Engineer: The target is a PASTA domain-containing protein from Actinomycetota, possibly just one domain of it: MANTRVHRLISDGPPIRTWVMPDLGGLGRQRAESWVEDSGFRVTVRQVRITGRPAGTVVGQLPLAGYPIRSNDIVELTVAR

The starting binder is a nanobody: QVQLVESGGGLVQAGGSLRLSCAASGRSISNYNVGWFRQAPGKERDIVAAINSSGDTTYYADSVKGRFTISRDNAKNTVYLQMNSLKPEDTAVYYCNAVYLDKGTGKLYQSWGQGTQVTVSS

The predicted pose of the binder on its target:
Amino acid sequence: MANTRVHRLISDGPPIRTWVMPDLGGLGRQRAESWVEDSGFRVTVRQVRITGRPAGTVVGQLPLAGYPIRSNDIVELTVAR
Amino acid sequence: QVQLVESGGGLVQAGGSLRLSCAASGRSISNYNVGWFRQAPGKERDIVAAINSSGDTTYYADSVKGRFTISRDNAKNTVYLQMNSLKPEDTAVYYCNAVYLDKGTGKLYQSWGQGTQVTVSS
């Protein structure tokens, strides 16, 4: 049962369905995926070959850092291979 | 943790301008992505504009594009929202939100201000 929903809405300000997307660039793939999943978002990963970047490192993301992310959005990570 | 205080709200006639400030203390805002949100009575809080930590990426909701400008001054530890050509539908409490992901630990830091009221009369 959601027995505390009204209490949390009153005590800590209004509920929020939109967040400002953090910068995931430079994280290892596993840590970035864990953050996305632990935050309640779905994640997809595509891999690219990029000279000069360590394999397994996030080199791109959608939404971009600083853009909104909303409930049910999918985060796309681009990871160097 | 960073503490945020919004200011610059008030009563203004339609067509007027206001500049909101989100002043940070306790910690530098320079690594944070910052967004301005607003909540009108009976509506959910939703994003208005946002800016990444470097300042090179900005986002605007369609309803405010061309009228509002977000900017940051890391030396003053402050993020601004310049609101021009204000309309009655811009009436809301405006909140700032700052978000930083520590890449070493994977921990997300987030803070909200308490809000500042903007009222636009017709």

Where do they meet?

Analyst: With each chain numbered sequentially, not by an antibody scheme, the binder's framework and CDR2 cover target strands bearing Thr18, Val20, Tyr67 and Pro68. CDR1 reaches target Met21, while CDR3 lies against the target's Pro22 to Leu27 loop and its helical Arg31 and Trp35. All structures and binding effects here are computed, not measured in a laboratory.

Engineer: Each round edits the best design so far, the parent sequence. What does A50G+G104V do?

Analyst: Ala50 in CDR2 grazes target Val20 and Gly66, and the backbone of Gly104 in CDR3 hydrogen-bonds to target Arg31. The variant is predicted to bind far more tightly and becomes the parent sequence. Val104 keeps that bond, binder Asn33 and Asn52 gain target Ala65, and binder Thr57 gains target Leu64. Removing a methyl at 50 may let CDR2 settle closer, though neither substitution is isolated.

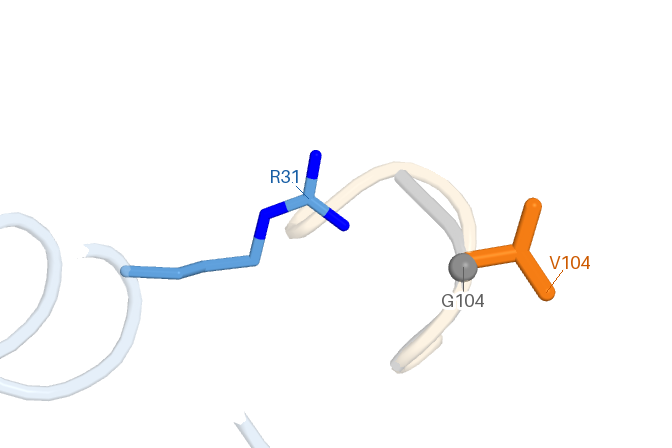
G104V beside target Arg31, with the old side chain gray, the new one orange and target residues blue. Dashes in these pictures mark polar contacts in a single prediction; some don't hold up in repeat predictions, and the text doesn't count them.

Engineer: What about L101M in CDR3?

Analyst: Leu101 rests against target Trp35. The substitution ranks better and is carried forward. Met101 touches target Pro22, Leu24 and Leu27 as well as Trp35, so a longer, flexible side chain probably fits this hydrophobic patch more fully.

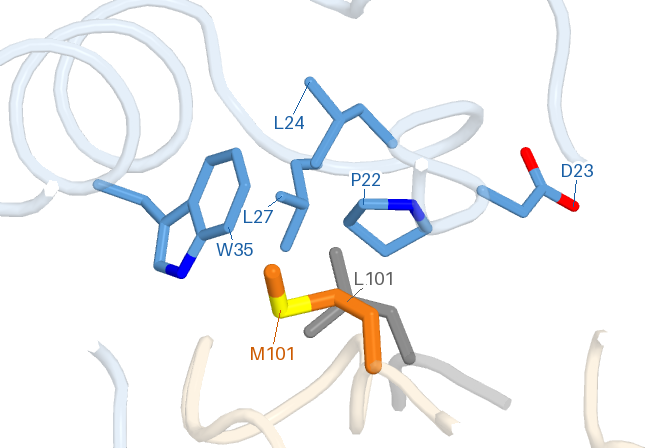
L101M among target Pro22, Leu24, Leu27 and Trp35.

Engineer: And V104L+L108I, in the same loop?

Analyst: Val104 has its backbone bond to target Arg31, and Leu108 meets target Pro22. Predicted binding is weaker, so the parent sequence stays. Leu104 keeps the bond and Ile108 adds target Trp19 and Trp35, but binder Met101 loses target Leu24. The reshaped side chains may displace their neighbours.

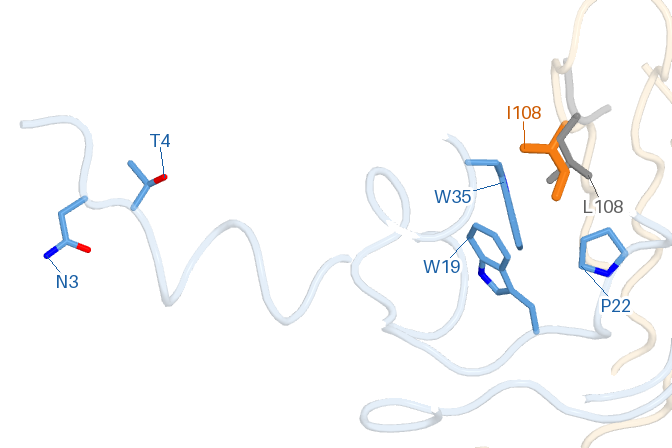
L108I with target Trp19, Pro22 and Trp35.

Engineer: How does I51L+Y59S fare in CDR2?

Analyst: Ile51 only brushes target Gly66, whereas Tyr59 lies against target Tyr67 and Pro68. The pair ranks far worse and is dropped. Leu51 remains marginal. Ser59 keeps Tyr67 and hydrogen-bonds to the Gly66 backbone, but gives up Pro68. Losing the ring's broad surface is a plausible cause, although I51L may contribute.

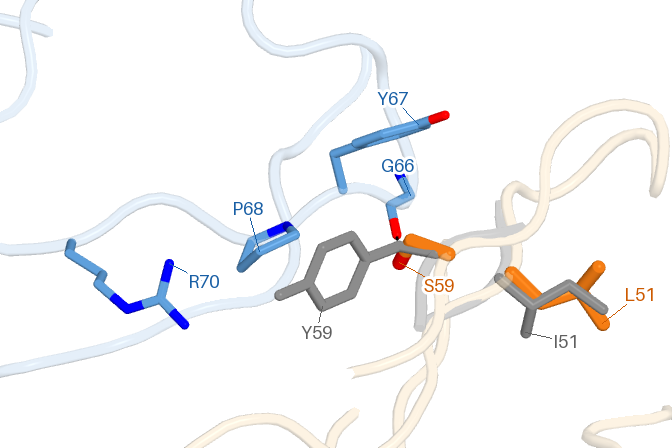
I51L+Y59S near target Gly66, Tyr67 and Pro68.

Engineer: What happens with G35N in CDR1?

Analyst: Binder Gly35 makes faint contact with target Val20. This substitution alone ranks far worse and is discarded. No reliable bound arrangement emerges, so new contacts are unknown, but there may be no room for asparagine.

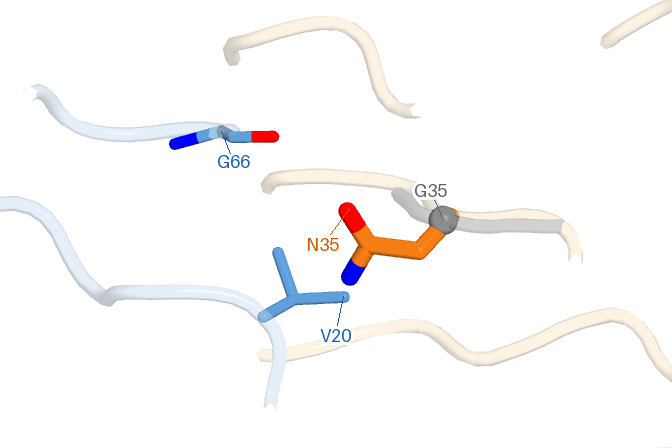
G35N laid onto the parent sequence's pose, near target Val20 and Gly66.

Engineer: What comes of M101F+V104W?

Analyst: Met101 spans target Pro22, Leu24, Leu27 and Trp35, and Val104 bonds through its backbone to target Arg31. The variant is predicted to bind more weakly and is not kept. Phe101 loses Pro22, and Trp104 only grazes Arg31, without the bond. Rigid, bulky rings may fit this surface less well, though either substitution could be responsible.

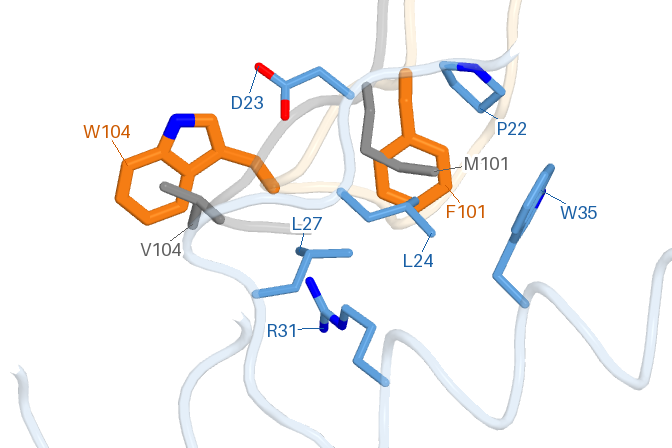
M101F+V104W with target Pro22, Leu24, Leu27, Arg31 and Trp35.

Engineer: And N97A, at the base of CDR3?

Analyst: Asn97 just reaches target Val20. Predicted binding is about the same, so the parent sequence stands. Ala97 has no lasting target contact. The binder backbone at 105, 106 and 108 gains hydrogen bonds to target Arg8, while binder Lys103 loses its salt bridge with target Asp23. These changes may offset each other.

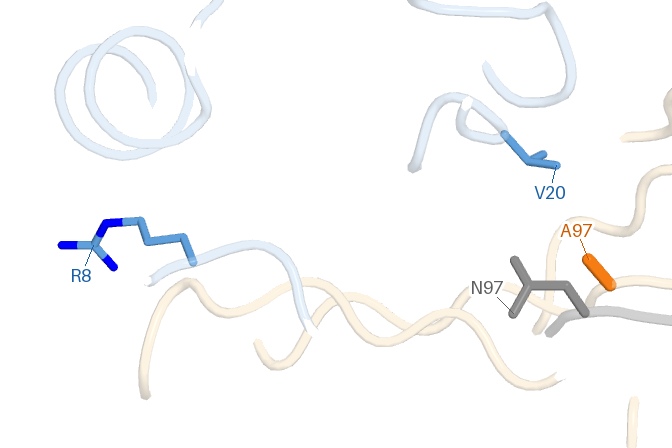
N97A with target Arg8 and Val20.

Engineer: How about G35D+Y59W?

Analyst: Gly35 skims target Val20, and Tyr59 covers target Tyr67 and Pro68. The variant is predicted to bind far more weakly and is set aside. It has no dependable pose. Crowding at 35 would agree with G35N, but the bulkier tryptophan could share the blame.

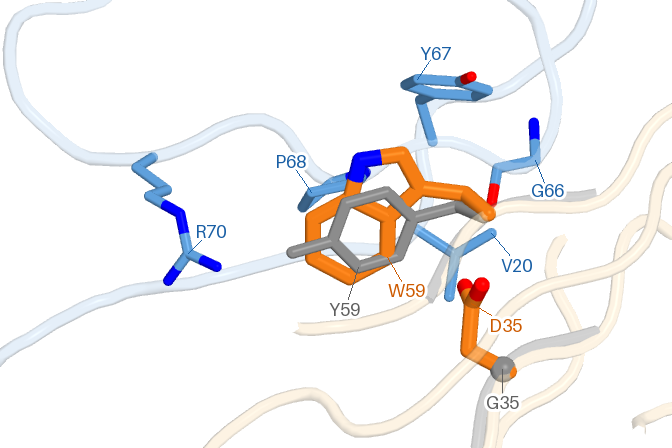
G35D+Y59W laid onto the parent sequence's pose, near target Val20, Tyr67 and Pro68.

Engineer: What does N33H+G50R do?

Analyst: Asn33 in CDR1 hydrogen-bonds to the target's Met21 backbone and touches its Ala65 and Gly66. Binder Gly50 brushes Gly66 too. The pair ranks far worse and is dropped. His33 meets target Asp23 and Ala65 but loses the bond. Arg50 bonds to the Ala65 backbone and presses on target Gly66 and Tyr67, and the binder changes position. A long side chain at 50 may prevent the close fit that glycine allows.

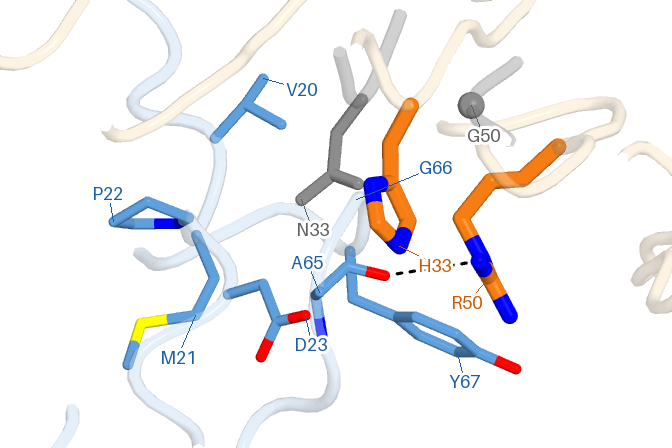
N33H+G50R near target Met21, Asp23, Ala65, Gly66 and Tyr67.

Engineer: And Y100T+G106A, in CDR3?

Analyst: Tyr100 makes no consistent target contact, and Gly106 lightly touches target Leu27, Arg31 and Trp35. This variant is predicted to bind more tightly and becomes the parent sequence. Thr100 also stays off the target, while Ala106 settles against Leu27 and Arg31. Its methyl may fill a small gap and steady the loop, although Thr100 could help indirectly.

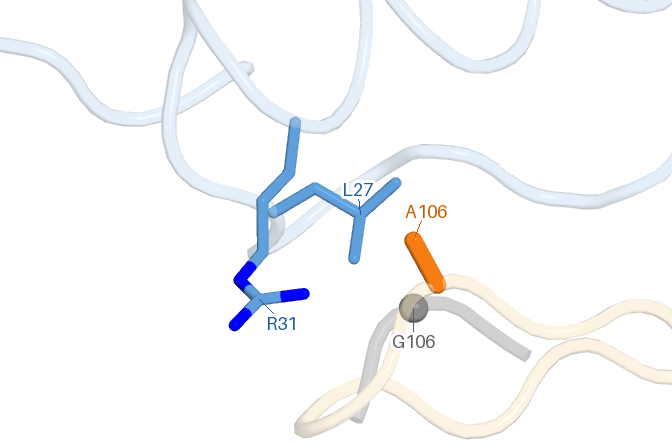
G106A beside target Leu27 and Arg31.

Engineer: Where does V34T+T105K land?

Analyst: Val34 in CDR1 grazes target Val20, and Thr105 in CDR3 grazes target Arg31. It ranks worse, leaving the parent sequence in place. Thr34 remains peripheral and Lys105 gains a backbone bond to Arg31, but binder Met101 loses target Leu24 and binder Ala106 loses target Leu27. A positive charge near arginine may unsettle CDR3, or the more polar Thr34 may disturb the binder's own packing.

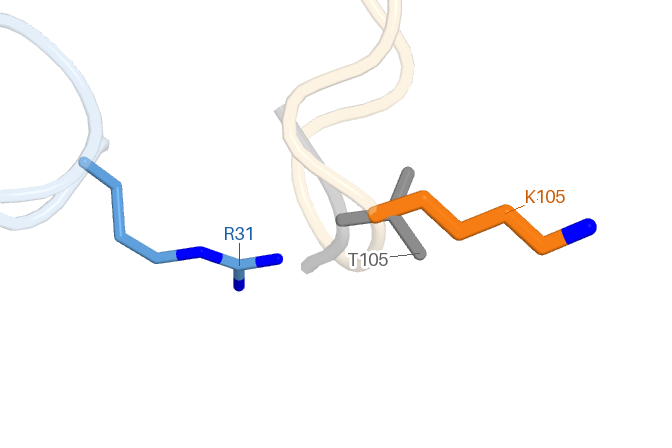
T105K beside target Arg31.

Engineer: What about G50Y+T57V in CDR2?

Analyst: Gly50 skims target Gly66, and Thr57 rests on target Leu64 and Tyr67. Predicted binding is far weaker, and neither is kept. Tyr50 lies on target Ala65 and Gly66, Val57 loses steady contact, and the binder moves, breaking its Asn33 bond to target Met21. As with arginine, bulk at 50 may act as a wedge, though both rounds include a second substitution.

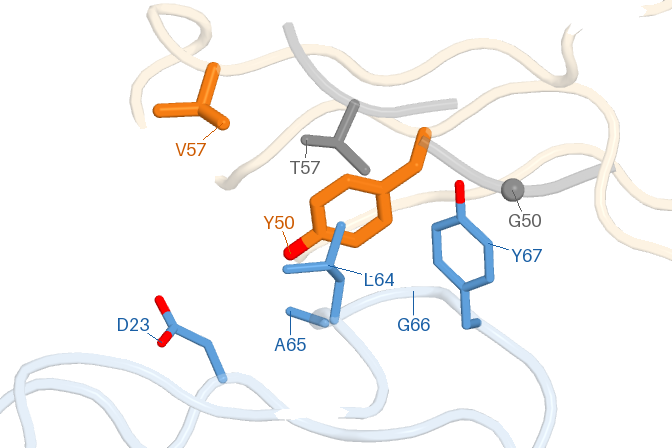
G50Y+T57V near target Leu64, Ala65, Gly66 and Tyr67.

Engineer: How does N33D+G35R fare?

Analyst: Asn33 holds the target's Met21 backbone and meets its Ala65 and Gly66, while Gly35 just reaches target Val20. The pair ranks far worse and is discarded. The modelled complex is too uncertain to give contacts. Lack of room at 35 again fits, with the new charge at 33 another possible cost.

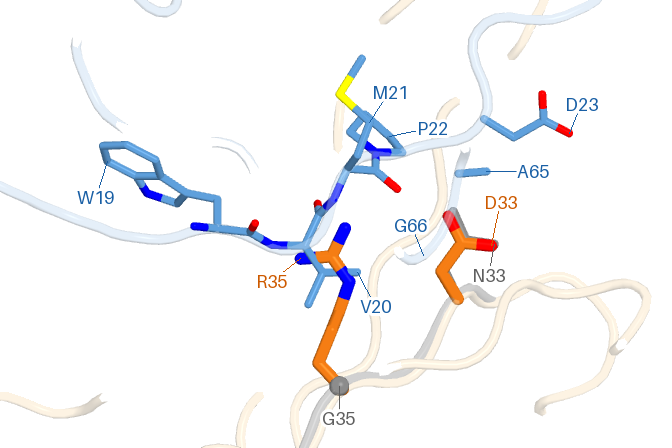
N33D+G35R laid onto the parent sequence's pose, near target Val20, Met21, Ala65 and Gly66.

Engineer: And T105V?

Analyst: Thr105 has only a glancing contact with target Arg31. The ranking is essentially unchanged, and the parent sequence stays. Val105 is just as marginal. Binder Met101 loses target Leu24 and Leu27, and binder Lys103 loses its salt bridge, so the contacts do not explain the level result.

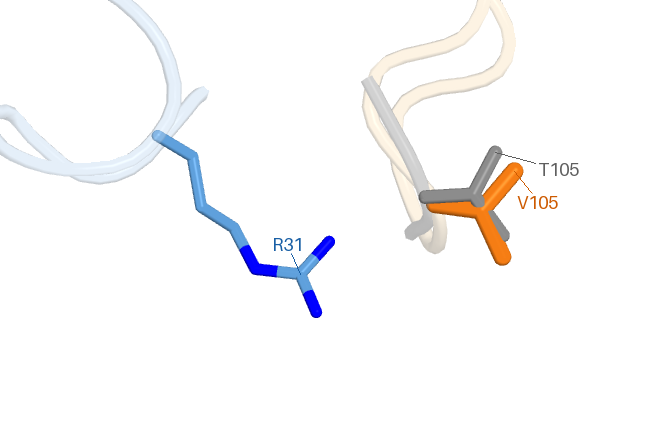
T105V beside target Arg31.

Engineer: What happens with K107A?

Analyst: Lys107 in CDR3 has no persistent target contact. The variant ranks about the same and is not adopted. Ala107 makes none either, suggesting that the lysine contributes little to the interface.

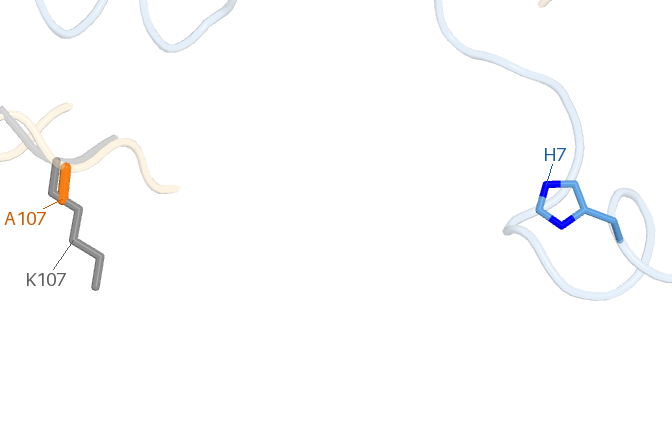
K107A with target His7.

Engineer: What comes of Y59K+T105N?

Analyst: Tyr59 lies across target Tyr67 and Pro68, and Thr105 brushes target Arg31. The pair is predicted to bind more weakly and is dropped. Asn105 gains a backbone bond to Arg31, but Lys59 keeps only Tyr67, and the binder's framework Asp46 and Ile47 lose contacts with target Thr18. As with serine, losing the ring may loosen the fit along these strands, though Y59K is not isolated.

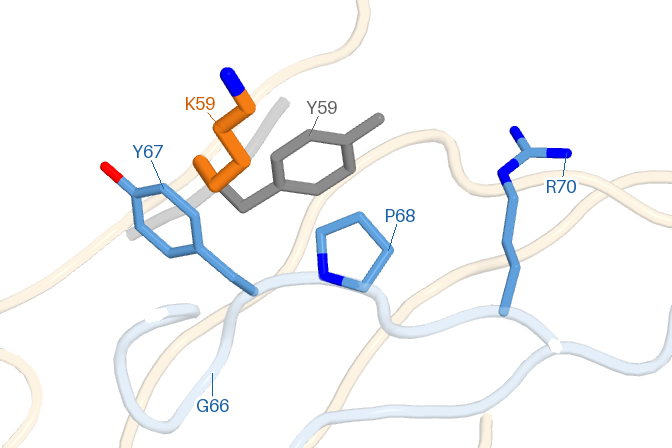
Y59K near target Tyr67, Pro68 and Arg70.

Engineer: How about N33T+V99I?

Analyst: Asn33 bonds to target Met21 and touches target Ala65 and Gly66, while Val99 in CDR3 rests on target Val20. Predicted binding hardly changes, so the parent sequence remains. Thr33 keeps only Ala65, and Ile99 moves onto target Pro22. Binder Phe37 gains target Trp19 and binder Ile47 gains Val20. Either the Met21 bond is dispensable or the new packing compensates.

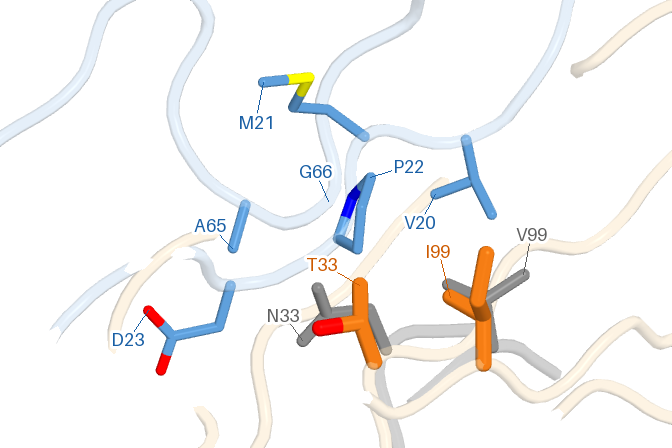
N33T+V99I near target Val20, Met21, Pro22 and Ala65.

Engineer: And K107R?

Analyst: Lys107 still has no regular partner on the target. The substitution ranks about level and is not carried forward. Arg107 reaches target His7, but this contact at the edge of the site appears to add little.

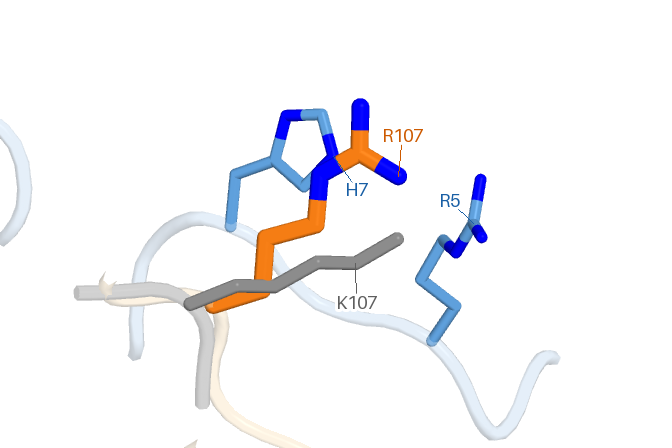
K107R with target Arg5 and His7.

Engineer: Which design is best overall?

Analyst: The one carrying A50G+Y100T+L101M+G104V+G106A. It is predicted to bind far more tightly than the start, with a confidently modelled interface. Its sequence is: QVQLVESGGGLVQAGGSLRLSCAASGRSISNYNVGWFRQAPGKERDIVAGINSSGDTTYYADSVKGRFTISRDNAKNTVYLQMNSLKPEDTAVYYCNAVTMDKVTAKLYQSWGQGTQVTVSS

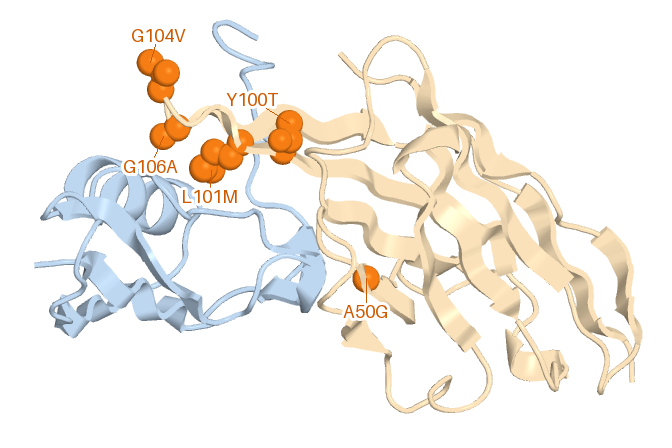
The whole final complex, with the target pale blue, the binder pale orange and side chains that differ from the start as orange spheres.

Engineer: What does this target want from a binder?

Analyst: In CDR3, the predictions favor flexible, hydrophobic methionine at 101 against target Pro22, Leu24, Leu27 and Trp35, the only gain traced to a single substitution. Nearby, binder Lys103 pairs with target Asp23, and binder Leu108 covers Pro22 and Trp35. Compact Val104 and Ala106 appear to suit the surface around target Arg31, though each arrives with a partner substitution. Binder position 107 is tolerant.

Along the strands, the favored design keeps Tyr59 on target Tyr67 and Pro68, hydrophobic Phe37 and Ile47 on target Thr18, and acidic Asp46 opposite target Arg70. Binder Asn33 bonds to target Met21, although threonine is tolerated there alongside V99I.

The predictions also favor glycine at binder positions 35 and 50, where space seems tight. They argue against adding bulk there and, less certainly, against replacing Tyr59 or putting large rings at 101 and 104.